A nanobody against a cupin domain-containing protein

The surface that this nanobody covered on its target, a cupin domain-containing protein, was built from helices and loops. Prolines, aliphatic side chains and tyrosine formed a nonpolar patch, bordered by glutamates and by polar residues near the C-terminus. All structures and binding outcomes described here were predicted by computer, not measured.

Target sequence: MSNIQNPAAVLTRSIEAEVLSASGVTLLADVPDTNGHLTSHRSIFKPGKEGAPPHLHHEAAELFFVLDGSLRVLTGDNITTLEPGDFLVVPPNTPHAFEAAGDHDTEVLFVLTHAKPRFGYYRLLESVYRGETDPAELGRTSDRYDNHYVESPTWQNR

Starting nanobody sequence: EVQLLESGGGLVQPGGSLRLSCAASGFLFSFYWMSWVRQAPGKGPEWVSAISGDGEKTDYADSVKGRFTISRDNSKNTLYLQMNSLRAEDTAVYYCAKSQIFDSSEISYRGQGTLVTVSS

Co-folded model of the target and the binder:
Amino acid sequence: MSNIQNPAAVLTRSIEAEVLSASGVTLLADVPDTNGHLTSHRSIFKPGKEGAPPHLHHEAAELFFVLDGSLRVLTGDNITTLEPGDFLVVPPNTPHAFEAAGDHDTEVLFVLTHAKPRFGYYRLLESVYRGETDPAELGRTSDRYDNHYVESPTWQNR
Amino acid sequence: EVQLLESGGGLVQPGGSLRLSCAASGFLFSFYWMSWVRQAPGKGPEWVSAISGDGEKTDYADSVKGRFTISRDNSKNTLYLQMNSLRAEDTAVYYCAKSQIFDSSEISYRGQGTLVTVSS
Repeated sequence: MSNIQNPAAVLTRSIEAEVLSASGVTLLADVPDTNGHLTSHRSIFKPGKEGAPPHLHHEAAELFFVLDGSLRVLTGDNITTLEPGDFLVVPPNTPHAFEAAGDHDTEVLFVLTHAKPRFGYYRLLESVYRGETDPAELGRTSDRYDNHYVESPTWQNR
Repeated sequence: EVQLLESGGGLVQPGGSLRLSCAASGFLFSFYWMSWVRQAPGKGPEWVSAISGDGEKTDYADSVKGRFTISRDNSKNTLYLQMNSLRAEDTAVYYCAKSQIFDSSEISYRGQGTLVTVSS
């Protein structure tokens, strides 16, 4: 059964969104939902804990929009702090890492364009945070999710 | 900032035991292989032992196998080295070390170290 349909808007109500509570991720829309255009999620970062280790995407650009708090972000070899309302796009093949910068929870809207479906990655990450899955699985699936961990001396010494 | 803080070193007689601890912060501890490296006075660094992020895989230098046990507690972000049957040759500064993510073969950071002296 196949219907030709006009594209529909994608609406995810905040209270109905899938929440991955151990990792602090709320899933909004994935690549299949948006006819291949983008994937999006929100994340909460706790003070004093690294949010994401240095990594890059070969294909995707990643957009950051800070909703609350302050976010410390590595982009290439530079570190900057984003405040609420700040907008950052990290191009493909650019190392990035991030964490809450201040003493408050930090919430960020993320959008990736030219991404592979990514909800599977965040569900895997959640299982790692819950102690259910070996963290090395994140590395083994790098090609599946276009998520490639790297080392950054700049981030290490931050 | 990545930080590794070793403790538990001291003076011990041959045949004795010590337990070293290493408090870690500034990175997702459970994602990384951790290791112990030691350096005797006037000598180069010597790898001692390593443990995978989830604690399921361990490896030891031949010189310490059967006497030393590496372990970790990911809920406390702490690495341990239980050292038994200590010998004068074990005298060294012991460093806690963080590997590259998911990779045991390269150290990306090490702490300031704790001195172990084995002497009668």

Residues are numbered sequentially along each chain, not by an antibody scheme. At the start, the binder's CDR1 and CDR3 loops lay across the patch around target P53, P135, L138 and Y149. Along the border, the binder's backbone formed hydrogen bonds with target E50, E151, Q156 and R158. Each round made one edit to the running best, initially the starting design, and was judged against it.

1. The edit S108->R replaced a CDR3 serine whose backbone formed a hydrogen bond with target Q156. It was expected to reduce affinity greatly. The variant could not be placed reliably on the target, so its contacts were unknown. A long, charged side chain may have been hard to accommodate here.

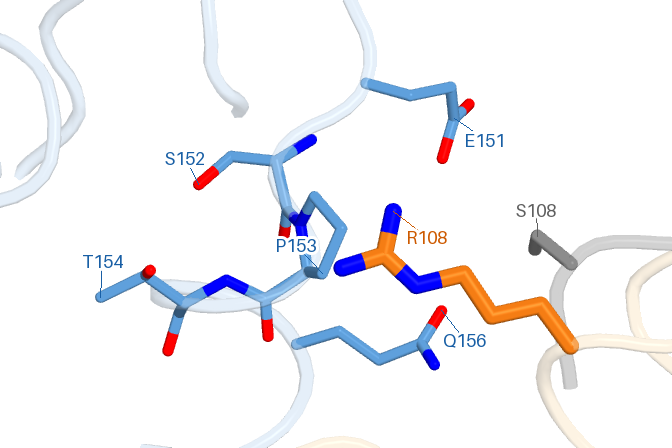
The binder edit S108->R, with the old side chain in gray, the new one in orange, and target E151, S152, P153, T154 and Q156 in blue. Dashes in these pictures mark polar contacts in a single prediction; some don't hold up in repeat predictions, and the text doesn't count them.

2. Binder F102, in CDR3, rested against target P135, A136, L138, G139 and Y149. With F102->N, a large reduction in affinity was expected. No dependable binding geometry emerged. A small polar amide probably could not replace an aromatic ring on so nonpolar a surface.

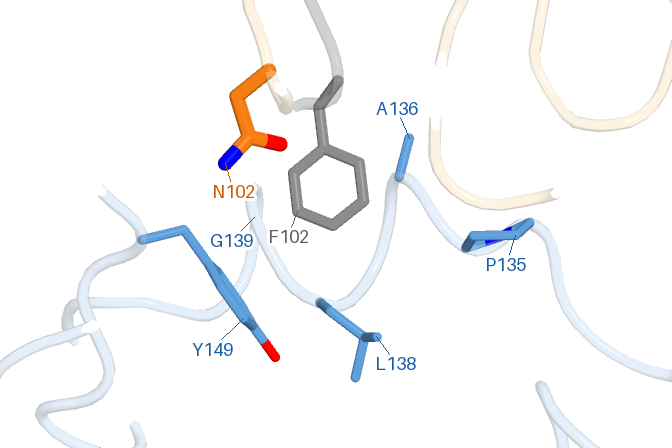
F102->N beside target P135, A136, L138, G139 and Y149.

3. In CDR1, Y32->L exchanged a tyrosine that only grazed target P53. Predicted affinity fell sharply, and the binder's position became uncertain. That light contact did not explain the loss, although the tyrosine may have supported the binder's own loops.

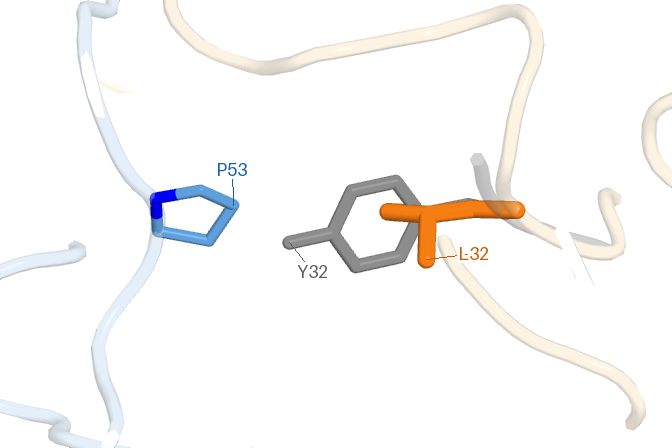
Y32->L shown with target P53.

4. The edit S108->G removed the side chain of the binder serine whose backbone bonded to target Q156. This was expected to reduce affinity, though less severely than arginine had. No trustworthy pose was obtained. The flexibility of glycine may have loosened this end of CDR3.

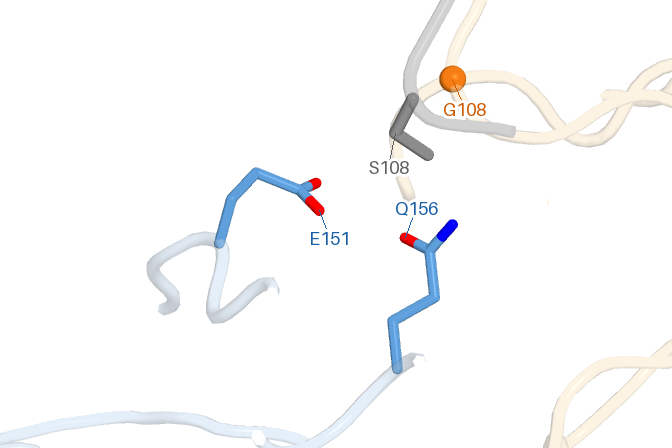
S108->G near target E151 and Q156.

5. With Y32->F, the binder kept the ring that brushed target P53 and gave up only its hydroxyl. The edit was expected to reduce affinity greatly, and the complex was left poorly defined. Together with the leucine result, this suggested a role for the hydroxyl that the target contacts did not reveal.

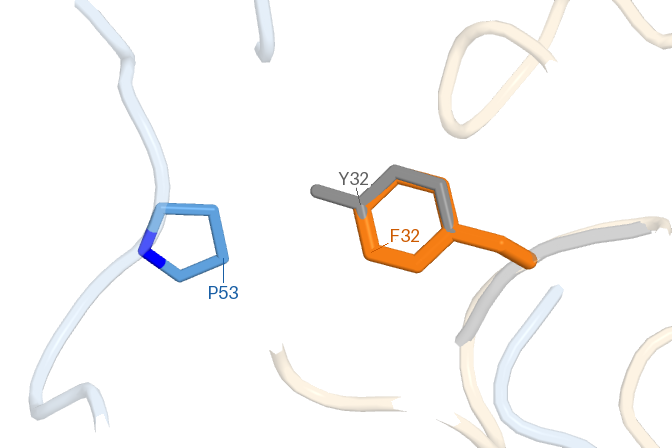
Y32->F shown with target P53.

6. The edit F31->N replaced a CDR1 ring lying against target P53, V128, P135 and L138. A steep reduction in affinity was predicted, with no reliable placement of the binder. As at binder position 102, the likely cause was the loss of a broad hydrophobic contact.

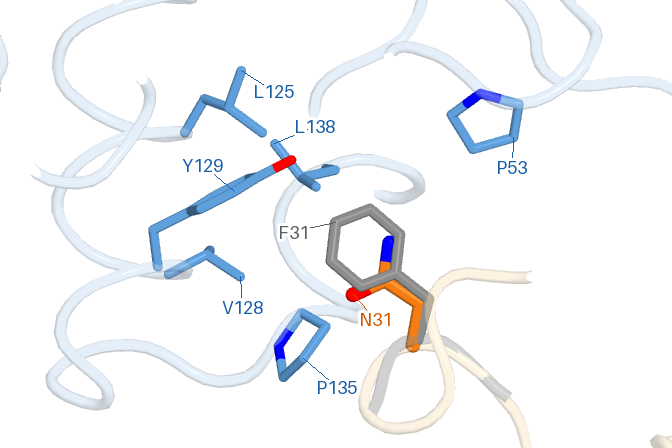
F31->N among target P53, L125, V128, Y129, P135 and L138.

7. In CDR3, Q100->N shortened by one methylene a side chain that leaned on target E151. It was expected to reduce affinity greatly, so the starting design remained the running best. The new contacts could not be established. Since both residues carry an amide, reach or an effect on loop shape probably made the difference.

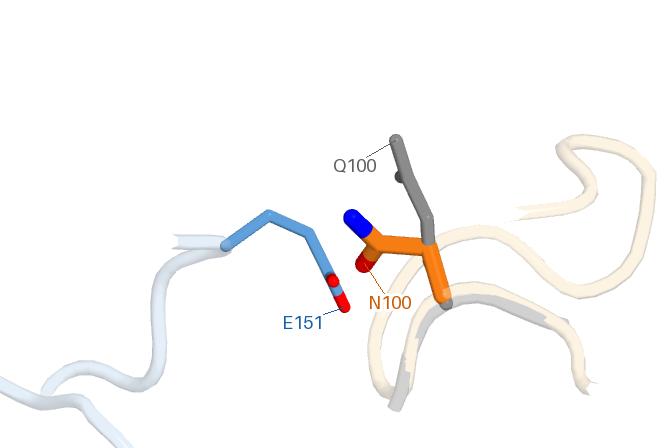
Q100->N next to target E151.

8. Binder D54, in CDR2, sat close to target D134, another negative charge. The edit D54->N was expected to enhance affinity, and the variant became the running best. The asparagine only skimmed target D134 and P135. Elsewhere, the backbones of binder G26 and F27 gained hydrogen bonds to target E50, while binder F31 lost its packing against target P53. Relief of charge repulsion, with little change in side-chain size, was the likely benefit.

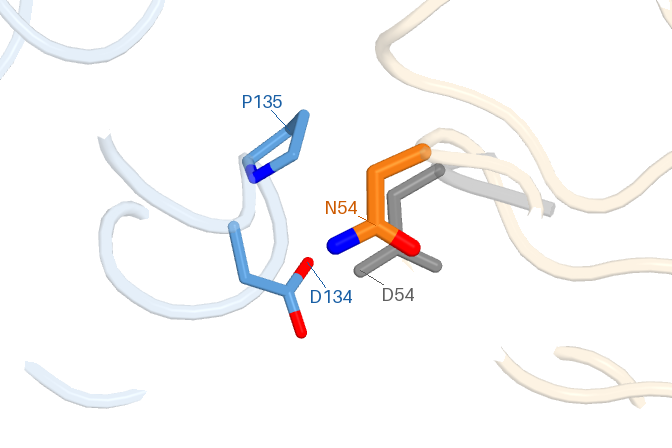
D54->N beside target D134 and P135.

9. The edit S99->H altered a CDR3 residue with no consistent target contact. An enhancement of affinity was expected, and H99 joined N54 in the running best. The histidine made no lasting contact either, so the interface offered no explanation. An indirect effect on the shape of CDR3 was possible.

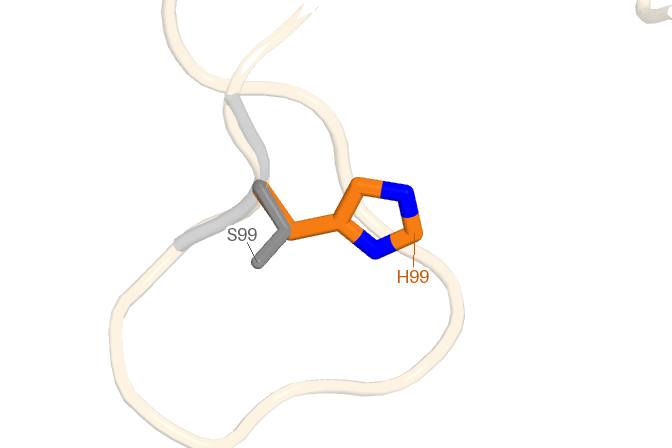
S99->H, with no target residue near enough to be drawn.

10. In CDR2, E56->G removed an acidic side chain that did not steadily engage the target. Affinity was expected to stay about the same, and the edit was not kept. Glycine likewise found no partner. Comparison with round 8 suggested that the location of a negative charge mattered more than the binder's net charge.

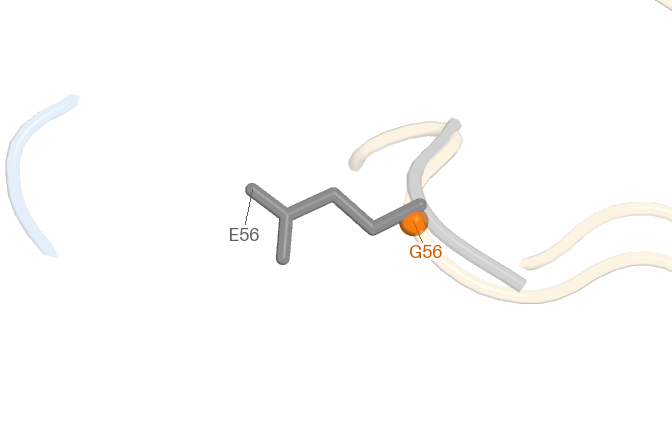
E56->G, with no target residue within drawing distance.

11. Binder I101, in CDR3, fitted against target P53 and Y149 while its backbone bonded to target E151. The edit I101->S was expected to reduce affinity greatly. No convincing arrangement of the complex was found. Serine was probably too small and polar to cover the proline and tyrosine rings.

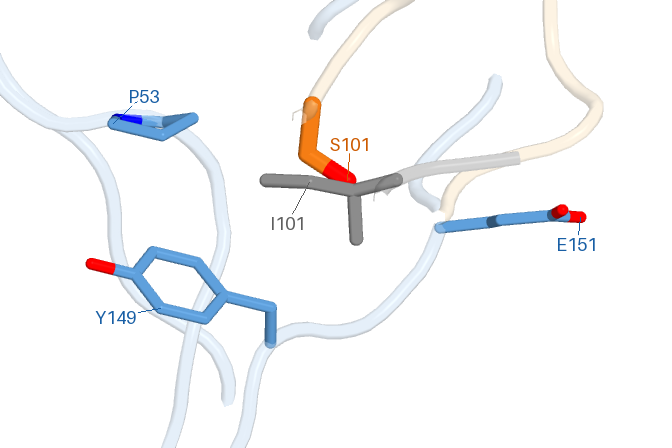
I101->S with target P53, Y149 and E151.

12. The edit F31->W enlarged the CDR1 ring, which in the running best touched target V128, P135 and L138. It was expected to enhance affinity and was carried forward with N54 and H99. Tryptophan kept target P135 and L138, gave up V128, and reached P53, L125 and Y149. Its broader ring probably spanned the nonpolar patch more fully, a reading consistent with the predicted loss for asparagine.

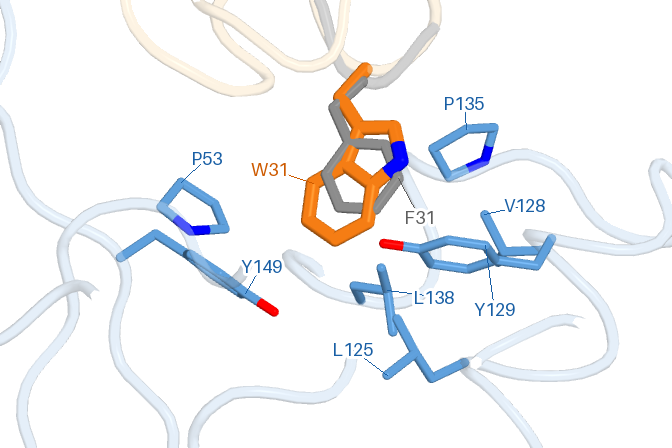
F31->W among target P53, L125, V128, Y129, P135, L138 and Y149.

13. In CDR1, L28->K put a positive charge where leucine had lain against target E50 and P53. Expected affinity was greatly reduced. Lysine retained those contacts, added target G51, and formed hydrogen bonds to target Y129 and the backbone of E50. It made no salt bridge, however, and the new bonds may not have repaid the cost of stripping water from its charge.

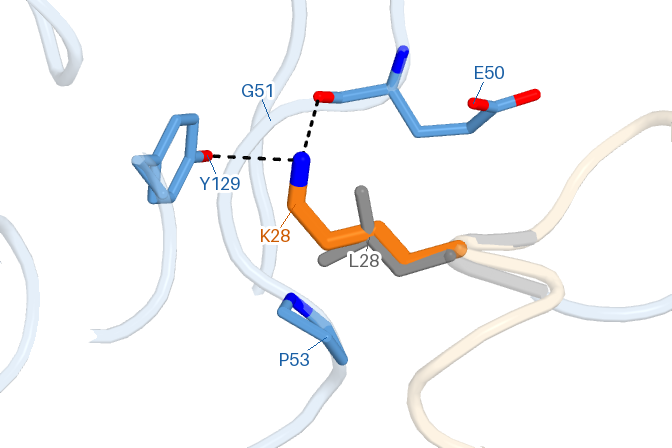
L28->K beside target E50, G51, P53 and Y129.

14. The edit G26->A added a methyl group to a CDR1 residue whose backbone bonded to target E50 and R158. Predicted affinity was essentially unchanged, and the running best kept glycine. Alanine preserved those bonds, and binder N54 gained a hydrogen bond to target D134. Because position 26 acted through its main chain, a small side chain probably made little difference.

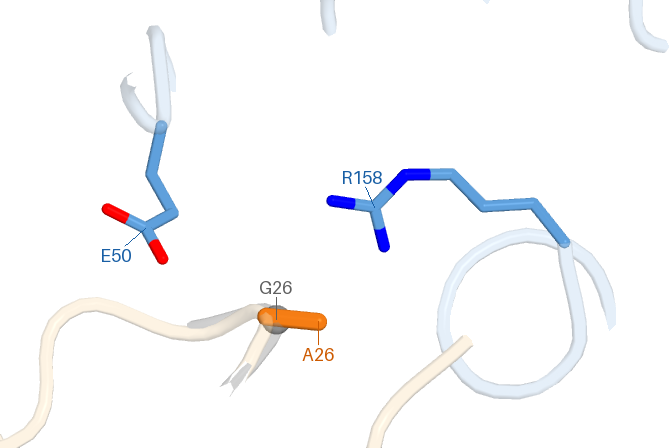
G26->A with target E50 and R158.

15. With I101->Y, an aromatic ring replaced the binder isoleucine that contacted target P53 and Y149 and bonded through its backbone to E151. A large reduction in affinity was expected. Tyrosine kept these interactions and added packing against target V150 and E151, so the contacts alone did not account for the result. Taken with serine, it suggested that the site preferred a medium-sized aliphatic side chain.

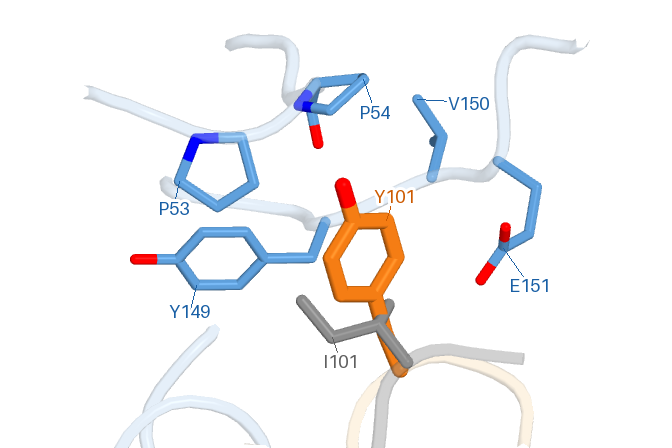
I101->Y among target P53, P54, Y149, V150 and E151.

16. The edit Y32->R replaced the CDR1 tyrosine, still in glancing contact with target P53, with a flexible cation. It was expected to reduce affinity greatly. Arginine nevertheless formed a salt bridge with target E151, the backbone of binder L28 gained a hydrogen bond to target E50, and binder K98 gained one to target Q156. Tyrosine apparently supplied something, perhaps loop support, that leucine, phenylalanine and arginine all lacked.

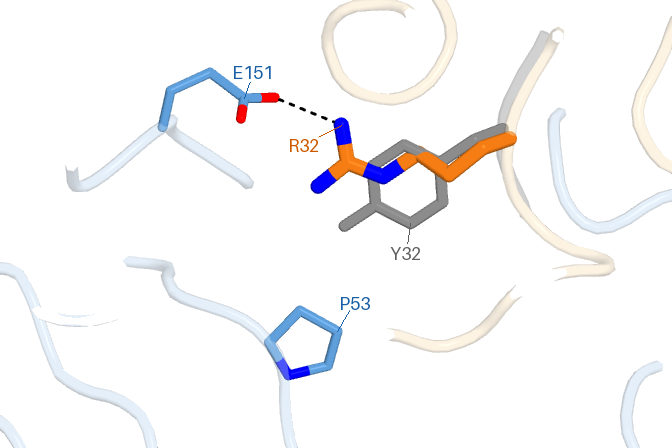
Y32->R near target P53 and E151.

17. The edit S108->G was made again, now in a binder whose serine only lightly touched target E151 and Q156. This time it was expected to reduce affinity greatly, and the serine stayed. Glycine still grazed target Q156, and binder W31 gained contact with target V128 and Y129, but binder I101 lost its packing against target P53 and its backbone bond to E151. Added flexibility may have shifted CDR3, disturbing contacts several residues away.

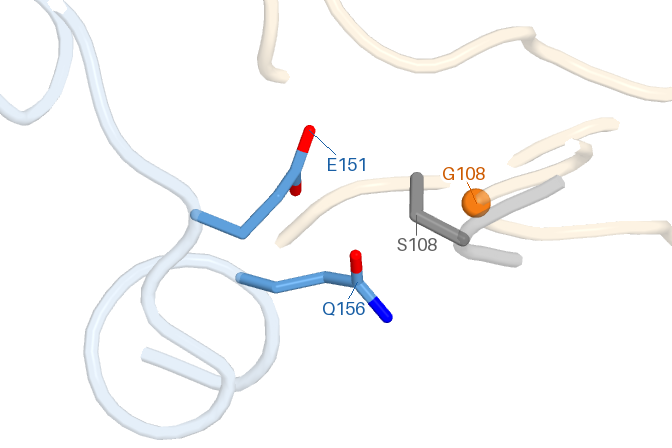
S108->G shown with target E151 and Q156.

The best design of the series was the one from round 12, carrying D54->N, S99->H and F31->W. Together, these edits were expected to enhance affinity greatly over the start, and the interface was modelled with confidence.

Final nanobody sequence: EVQLLESGGGLVQPGGSLRLSCAASGFLFSWYWMSWVRQAPGKGPEWVSAISGNGEKTDYADSVKGRFTISRDNSKNTLYLQMNSLRAEDTAVYYCAKHQIFDSSEISYRGQGTLVTVSS

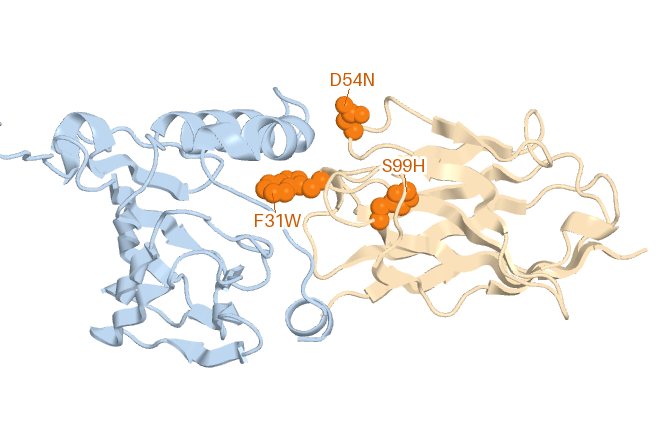
The whole final complex, with the target in pale blue, the binder in pale orange, and the side chains that differ from the start as orange spheres.

Against this target, the predictions favored a hydrophobic center supplied by CDR1 and CDR3. Binder position 31 did best with tryptophan, which spanned target P53, L125, P135, L138 and Y149, while binder F102 covered the adjoining surface around target A136 and G139. Binder L28 and I101 met target P53 with medium-sized aliphatic side chains.

Around that center, the favored design used the backbones of binder V2, G26, F27 and I101 for hydrogen bonds to the target's polar border. Binder Q100 lay against target E151, which also formed a salt bridge with binder K98. The predictions further preferred neutral asparagine at binder position 54, along with tyrosine at 32, histidine at 99 and serine at 108, although these touched the target little or not at all.

In the binder, the predictions disfavored small polar residues at 31, 101 and 102, tyrosine at 101, a shorter amide at 100, glycine at 108, a negative charge facing target D134, and the positive charges tried at 28, 32 and 108. Extra contacts alone were a poor guide, since added hydrogen bonds, wider packing and a new salt bridge each appeared in variants with much lower predicted affinity.